Researcher: The target is MobA-like NTP transferase domain-containing protein.

Its sequence is: MQDNFGLFLGRLLEFTVSSNTNAIIIAAGLGSRLSPYTDLTPKCMLDFAGKTMLQRQIEAYRACGITDISVVRGHMADRINLPDLTYFENSDYANNNILNSLFYAEPVIRGETICGYSDILFDANVPAALLASEHDISIVVDTDWKCYYEGRIDHPIGEAENVIFDANGMVISLGKHLTLDDDVDGEFIGMFKLSARGAELFKGHFHKMKAAHWNKPFQKAAVFQKAYITDMFQSLVDDGHPVHCVTIRQGWKEIDTVEDYQKAVEALQG

The starting binder is: FEGWEKELDKYDDQALSDVFKFVIKMFKAGDNPKVKKLAEELDKIKDSLNREEIVEKFREIIEIIEQ

The two are predicted to dock like this:
Amino acid sequence: MQDNFGLFLGRLLEFTVSSNTNAIIIAAGLGSRLSPYTDLTPKCMLDFAGKTMLQRQIEAYRACGITDISVVRGHMADRINLPDLTYFENSDYANNNILNSLFYAEPVIRGETICGYSDILFDANVPAALLASEHDISIVVDTDWKCYYEGRIDHPIGEAENVIFDANGMVISLGKHLTLDDDVDGEFIGMFKLSARGAELFKGHFHKMKAAHWNKPFQKAAVFQKAYITDMFQSLVDDGHPVHCVTIRQGWKEIDTVEDYQKAVEALQG
Amino acid sequence: FEGWEKELDKYDDQALSDVFKFVIKMFKAGDNPKVKKLAEELDKIKDSLNREEIVEKFREIIEIIEQ
């Protein structure tokens, strides 16, 4: 069950400098479709064959040389208590969504920054691919994404955060329910990276849009407070900021339902 | 470093190339002069290497750091 490639990568990196990149994991959500598993345990703290989802994410980041890791907590915050992490609190998690949740960690959105959803499992090559990017704003897109929806009854394909990108890998459009046709290029997996310049662009754009759209429609969100990360990226693209796709072919899983959890545990056990 | 070549079999060519590029980036930023020089040379050709060539370059890096 141990990722030998992550160990290999981690050993290689002992012979060079640590990454200056910090990581932010957004873990404020309710996890209600995982009841009863989440009745007393936050989603990211559920056990997956001897390690929590959060522990597995931390290990993948550390295999890539990232040691500065922050978590945004909300629902059952005191149950998310692993050591050697920096914690931020989204006290309004019942009334907002993942974009606004991320900005409770705004003090550490500076310099090169990776941000990720807490409800995904991924191999160490995924953050490694993202870290290789030299673009100011890079998102991870799975181009072989449809196979994850075969037999996935409780999380239909229309809920995927789809992406359309151009020949240069730059985002044209993205979001949930983006299209019901076959022309999408992939699925945004919930992981992205900002360069130092990208972090400042991202923060500036957030505050501009917050000022203009508080309690008002914003992209596909009925109100800015309910915006997804993909709403933020579409807004950046609309304003002329390049968003680059780092493409992968599988190597990750979203854990949202009991079905997802059971399948992932079985896969990890062999 | 034993067994690493076998673990690469589960990654397609693009995934291996991406990890290779990340490793090059980190060794260019580092302080080991032998590996840094190799990494600077590899950075110039990183987009032109096929899978077998990338594996050989990983082997070269490992040989240098194990000296």
């Amino acid at each position: 069950m141990q990722d030998n490639f992550g160990l290999f990568l981690g050993r290689l990196l002992e012979f060079t400098v640590s990454s200056n990149t910090n990581a932010i994991i957004i873990a404020a959500g309710l996890g209600s479709r995982l009841s009863p598993y989440t009745d007393l345990t936050p989603k990211c703290m559920l056990d997956f064959a001897g390690k929590t989802m959060l522990q597995r994410q931390i290990e993948a980041y550390r295999a890539c040389g990232i040691t500065d890791i922050s978590v945004v907590r909300g629902h059952m915050a005191d149950r998310i208590n692993l050591p050697d992490l920096t914690y931020f609190e989204n006290s309004d998690y019942a009334n907002n969504n993942i974009l606004n949740s991320l900005f409770y960690a705004e003090p550490v959105i500076r310099g090169e920054t990776i941000c990720g959803y807490s409800d995904i499992l991924f191999d160490a090559n995924v953050p490694a691919a993202l870290l290789a990017s030299e673009h100011d704003i890079s998102i991870v897109v799975d181009t072989d994404w449809k196979c994850y929806y075969e037999g996935r009854i409780d999380h239909p394909i229309g809920e995927a955060e789809n992406v359309i990108f151009d020949a240069n890998g730059m985002v044209i459009s993205l979001g949930k329910h983006l299209t019901l046709d076959d022309d999408v290029d992939g699925e945004f997996i919930g992981m992205f990276k900002l360069s130092a310049r990208g972090a400042e662009l991202f923060k500036g754009h957030f505050h501009k849009m917050k000022a203009a759209h508080w309690n008002k429609p914003f992209q596909k969100a009925a109100v800015f407070q309910k915006a997804y990360i993909t709403d933020m990226f579409q807004s950046l693209v609309d304003d002329g900021h390049p968003v680059h796709c780092v493409t992968i072919r599988q190597g990750w899983k979203e854990i949202d339902t009991v079905e997802d959890y059971q399948k992932a545990v079985e896969a990890l056990q062999g | 470093f034993e067994g690493w070549e076998k673990e690469l079999d589960k990654y397609d060519d693009q995934a291996l190339s991406d990890v290779f590029k990340f490793v090059i980036k980190m060794f260019k930023a580092g302080d080991n002069p032998k590996v840094k020089k190799l990494a600077e040379e590899l950075d110039k050709i990183k987009d032109s290497l096929n899978r077998e060539e990338i594996v050989e370059k990983f082997r070269e890096i490992i040989e240098i750091i194990e000296q």

Modeller: Every structure and outcome here reflects how a prediction model sees the interface, not a laboratory measurement.

Researcher: With the starting binder as the template, what do K25D and G30L do together?

Modeller: Predicted binding is greatly reduced. In the template, binder K25 on helix 2 forms salt bridges with target E112 and E134 and a hydrogen bond to the target's L131 backbone. Binder G30, in a loop, grazes target T16 and V17. The candidate cannot be placed reliably, so its contacts are unknown. Aspartate may be repelled by the glutamates, but the leucine could also be responsible.

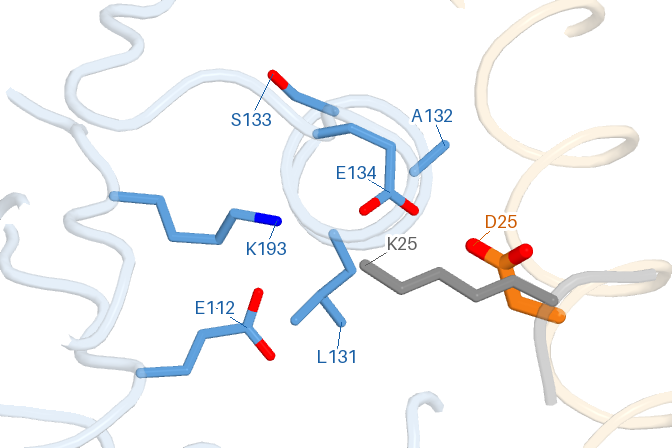
K25D overlaid on the template's pose near target E112, L131, E134 and K193, with the old side chain gray, the new one orange and target residues blue. In every panel, a dashed line is a polar contact in that particular model; a bond that most other predictions lack is treated as absent in the text.

Researcher: What about A29T, also on helix 2?

Modeller: It is predicted to be neutral. Alanine only brushes target V17, and threonine finds no lasting partner, while binder D31 comes to rest against that valine. The template stays as it is.

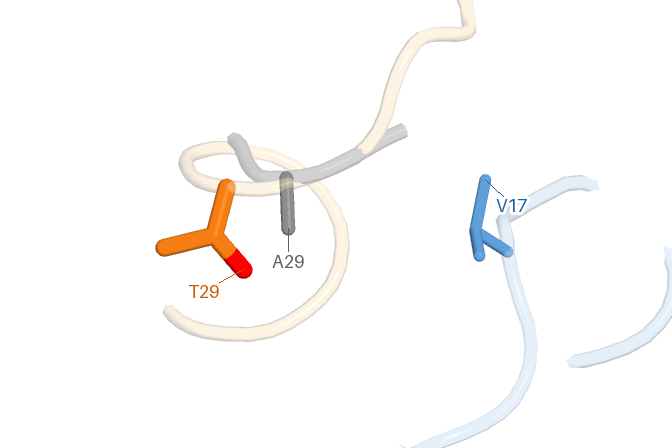
A29T beside target V17.

Researcher: And F1Q, at the binder's N terminus?

Modeller: Predicted binding is essentially unchanged. Phenylalanine lies against target F8, R11, L12 and F15, whereas glutamine makes no persistent contact. Binder I65 now meets target L12, and binder E66 forms a salt bridge with target R11, which may offset the loss. The template keeps F1.

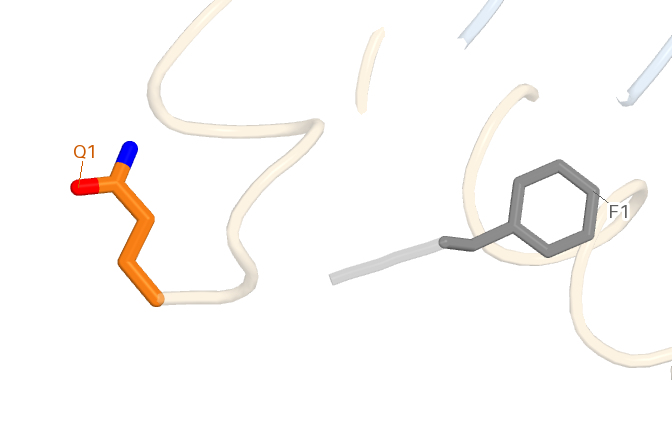
F1Q, with the old binder overlaid on the new pose and no target residue near enough to draw.

Researcher: How does M26R on helix 2 fare?

Modeller: Predicted binding is improved. Methionine sits against target L13, V17 and S19, with a backbone hydrogen bond to target T16. Arginine lies along target L13, T16 and S19 and hydrogen-bonds to the target backbone at V17 and C64. Its long stem seems to preserve the packing while its polar tip reaches backbone carbonyls. This candidate becomes the template.

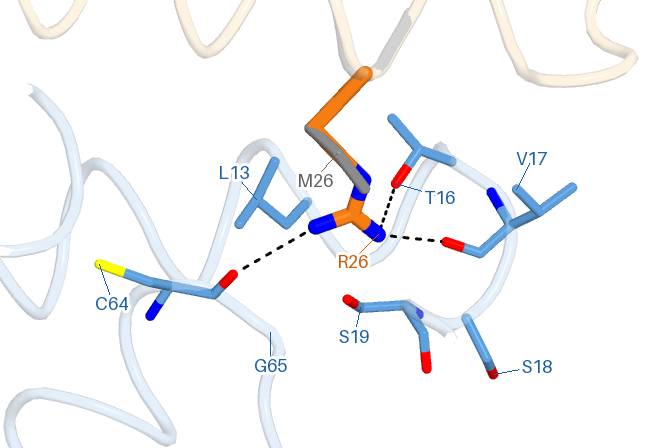
M26R among target L13, T16, V17, S19 and C64.

Researcher: What happens with A15K and A29R, both on helix 2?

Modeller: The candidate is far less likely to bind, by the model, and has no dependable bound arrangement. In the template, binder A15 rests on target N125, and binder A29 is at the fringe of target V17. Long, positive side chains may fit poorly at either site, but their effects cannot be separated. Neither is kept.

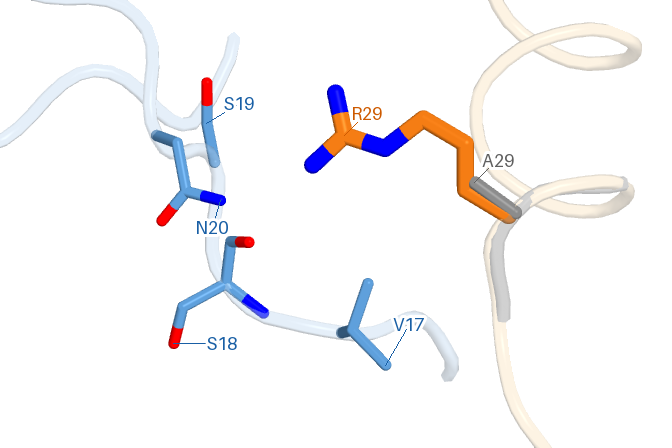
A29R overlaid on the template's pose near target V17, S18, S19 and N20.

Researcher: What does R26L do?

Modeller: The predicted effect is negative. Leucine retains contact with target L13 and has a backbone hydrogen bond to target T16, but arginine's bonds to the target backbone at V17 and C64 disappear. Binder Y11 also loses target N125, and binder F22 loses target L13. Hydrophobic packing alone appears to serve this site less well, so R26 stays in the template.

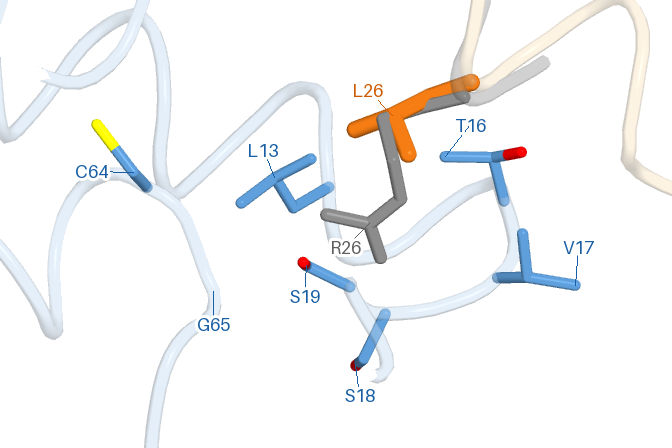
R26L among target L13, T16, V17, S19 and C64.

Researcher: How about E7Q on helix 1 with F58E on helix 4?

Modeller: The pair is predicted to be tolerated, with no net gain. Glutamine still touches target N4, now hydrogen-bonding through the backbone. At binder position 58, glutamate keeps target F8 but gives up target L12, which binder F27 picks up. Among other shifts, binder Y11 trades packing against target N125 for a hydrogen bond to target D123. The gains and losses may balance, and the template is retained.

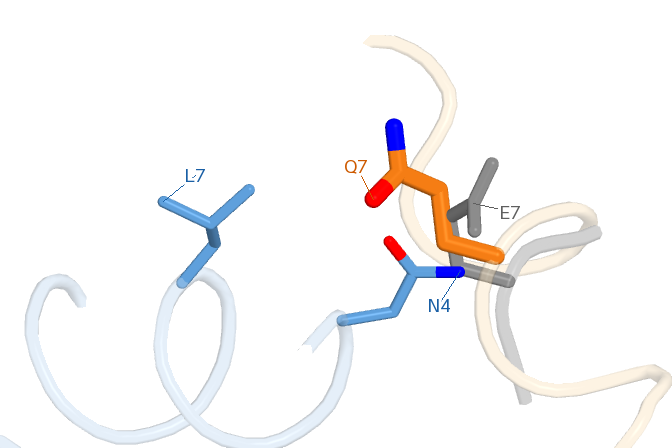
E7Q beside target N4 and L7.

Researcher: And F27L, on helix 2?

Modeller: Predicted binding is reduced. Phenylalanine covers target F15 and T16, while leucine reaches only the latter. Binder F1 also loses target F15, and binder R26 no longer lies against target T16. Leucine is hydrophobic too, but probably lacks the ring's reach. The replacement is dropped.

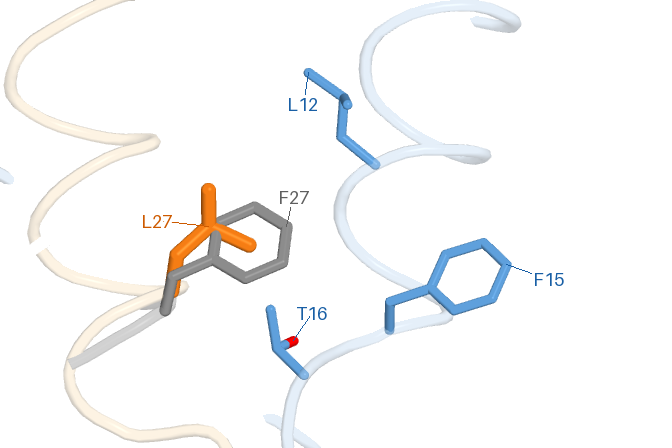
F27L beside target L12, F15 and T16.

Researcher: What comes of combining F22W and K25H?

Modeller: They are predicted to be severely damaging, and the model finds no convincing placement. In the template, binder F22 nestles among target L9, L13, C64, A128 and L131. Binder K25 pairs with target E112 and hydrogen-bonds to the target backbone at L131 and S133. Tryptophan may be too bulky for that pocket, and histidine is shorter than lysine and mostly uncharged. Either could matter, and neither goes forward.

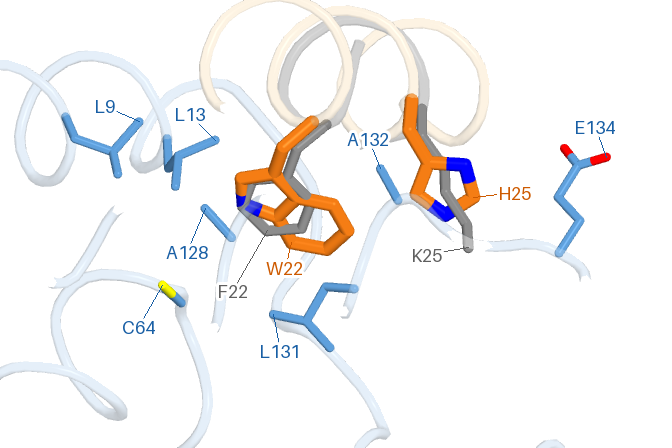
F22W and K25H with target L9, L13, C64, A128, L131, A132 and E134.

Researcher: What about N32S, in the loop after helix 2?

Modeller: Predicted binding is about the same. Asparagine skims target F15, and serine makes no stable contact. The salt bridge from binder K25 to target E112 also goes, suggesting that this particular pairing is dispensable. The template does not change.

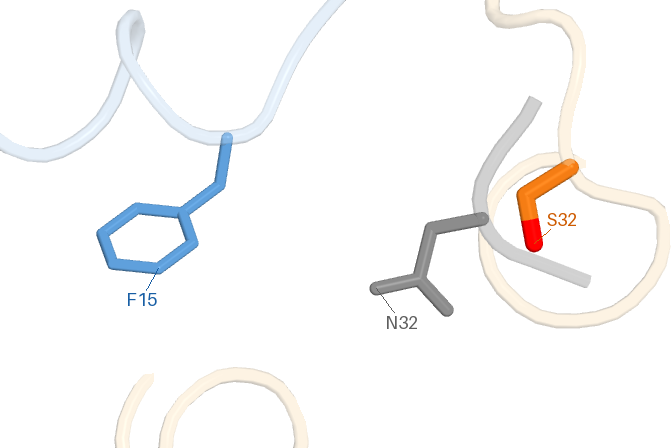
N32S beside target F15.

Researcher: How does A15T do alongside V35L on helix 3?

Modeller: The combination is predicted to be beneficial. Where alanine rests on target N125, threonine lightly touches target N125, T247 and I248. Leucine just reaches target F15, whereas valine has no regular partner. Binder E7 moves its hydrogen bond from target N4 to the backbone of target F5, and binder D12 meets target R249, though binder Q14 loses its bond to target T247. These small shifts do not clearly explain the gain. Both replacements enter the template.

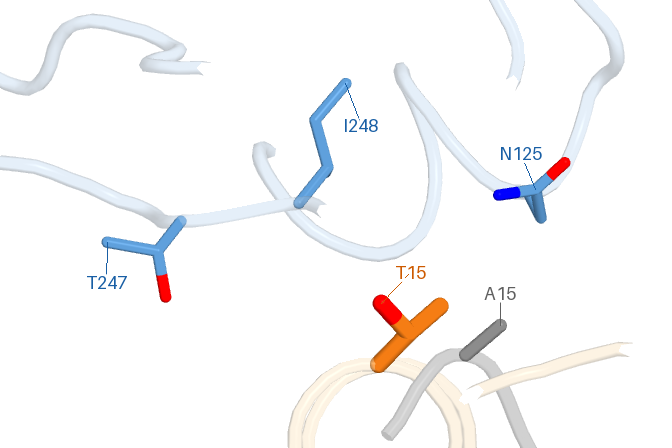
A15T near target N125, T247 and I248.

Researcher: What is the effect of F22I with R26S?

Modeller: The predicted effect is strongly negative. Isoleucine keeps target L9, A128 and L131 but loses the ring's contacts with target L13, C64 and A132. Serine retains only the backbone hydrogen bond to target T16, without arginine's packing or its bonds to target V17 and S18. Both smaller side chains probably leave space unfilled, though their shares of the loss are unknown. The template stands.

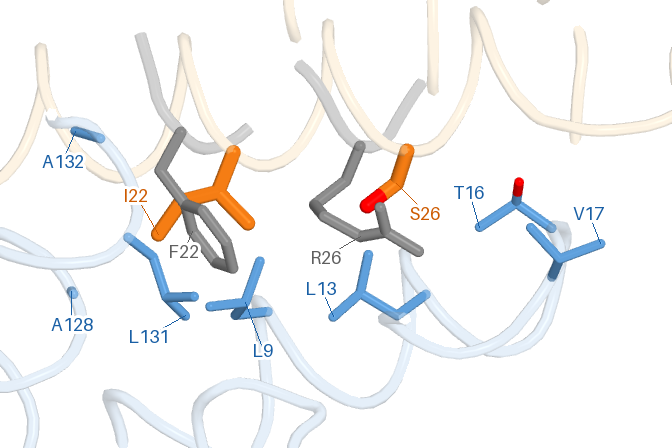
F22I and R26S with target L9, L13, T16, V17, A128, L131 and A132.

Researcher: And F27I on its own?

Modeller: It is predicted to be highly deleterious. Phenylalanine spans target L12, F15 and T16, while isoleucine scarcely reaches the threonine. Binder R26 rearranges its hydrogen bonds, and binder E7 loses target F5. Together with F27L, this suggests that the patch favors a broad aromatic face over a branched aliphatic one. The template keeps F27.

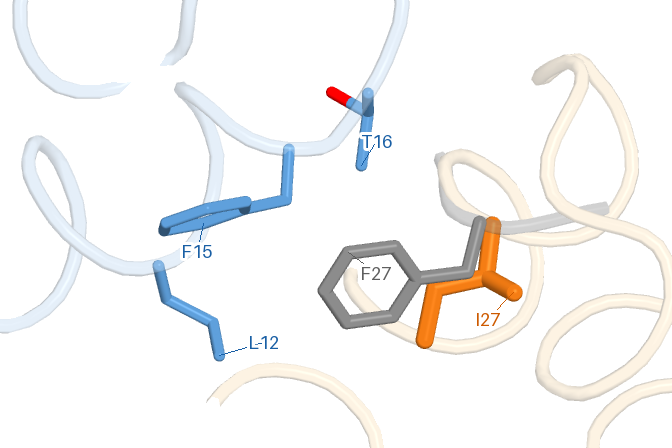
F27I beside target L12, F15 and T16.

Researcher: What do the loop replacements Y11L and N32H do?

Modeller: Predicted binding is greatly improved. Leucine sits against target F5 and N125, as tyrosine does, while histidine settles onto target F15, which asparagine only skims. Binder D12 gains a hydrogen bond to the target's R249 backbone, and binder K25 gains target A132 while losing target E112. Binder E7 and L8 give up some contact with target F5. Ring packing by histidine is a plausible contributor, but leucine may also fit better, and neither appears alone. This candidate becomes the template.

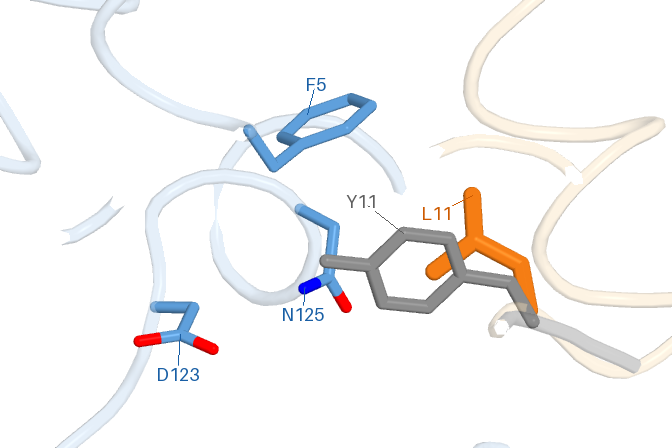
Y11L near target F5, D123 and N125.

Researcher: How about R26T with F27V?

Modeller: By the model, this candidate is less likely to bind. Threonine touches target L13 and T16 but lacks arginine's hydrogen bond to target V17. Valine loses target L12 and F15 and only grazes target T16. The backbone bond between binder G30 and target T16 also goes. Shorter side chains again seem to cover this region poorly, and neither is adopted.

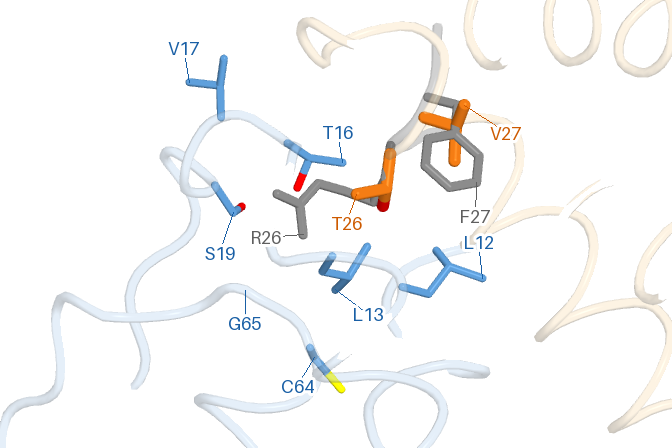
R26T and F27V with target L12, L13, T16, V17, S19 and C64.

Researcher: What does W4F on helix 1 do?

Modeller: It is predicted to be neutral. Either ring lies against target F8, so the smaller one appears sufficient. Binder K25 regains target E112 and loses target A132, and binder D12 loses its hydrogen bond to target R249. The template keeps W4.

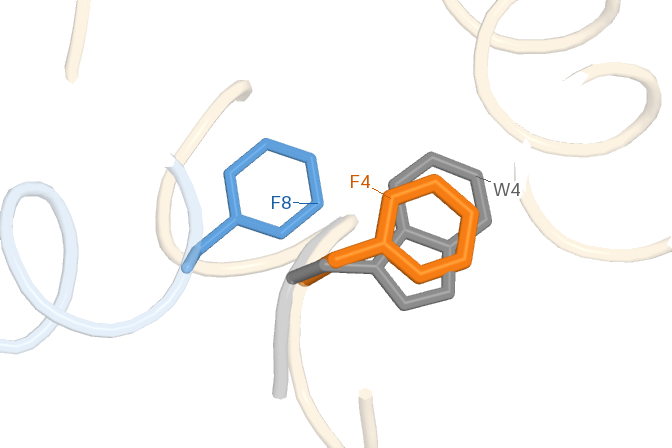
W4F beside target F8.

Researcher: Which candidate ranks highest overall?

Modeller: The one carrying Y11L, A15T, M26R, N32H and V35L. Its predicted binding is greatly improved over the start, and its interface is modelled with confidence.

Its sequence is: FEGWEKELDKLDDQTLSDVFKFVIKRFKAGDHPKLKKLAEELDKIKDSLNREEIVEKFREIIEIIEQ

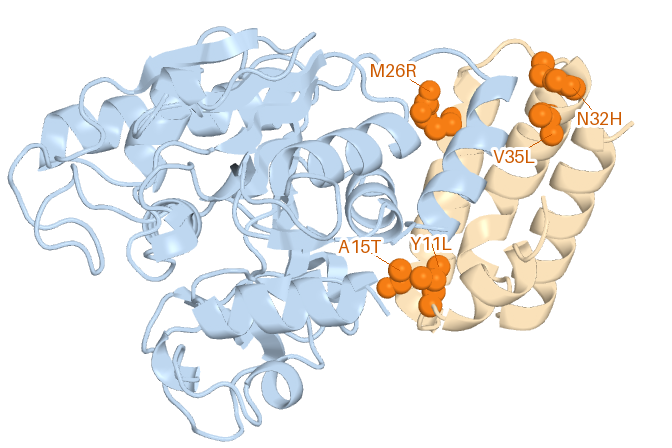
The whole final complex, with the target pale blue, the binder pale orange and side chains that differ from the start as orange spheres.

Researcher: What does this target want from a binder?

Modeller: The predictions favor an interface carried by binder helix 2. Phenylalanine at position 22 fills the hydrophobic pocket around target L9, L13, A128 and L131. Lysine at 25 reaches target E134 and the L131 backbone. Arginine at 26 combines packing against target L13 with hydrogen bonding to the loop backbone at target V17. Phenylalanine at 27 covers target L12, F15 and T16. Single replacements support the choices at 26 and 27, while the evidence for 22 and 25 comes only from pairs.

Around that core, the predictions favor binder L11 with H32, and T15 with L35, each pair placing one side chain near target N125 and the other near target F15. Binder positions 1, 4, 7 and 58 accept the replacements seen here. The things to avoid are shorter side chains in place of arginine at 26 and branched aliphatic ones at 27. With less certainty about the individual cause, the predictions also disfavor resizing the side chain at 22, removing the positive charge at 25, leucine at 30, and long basic side chains at 15 and 29 together.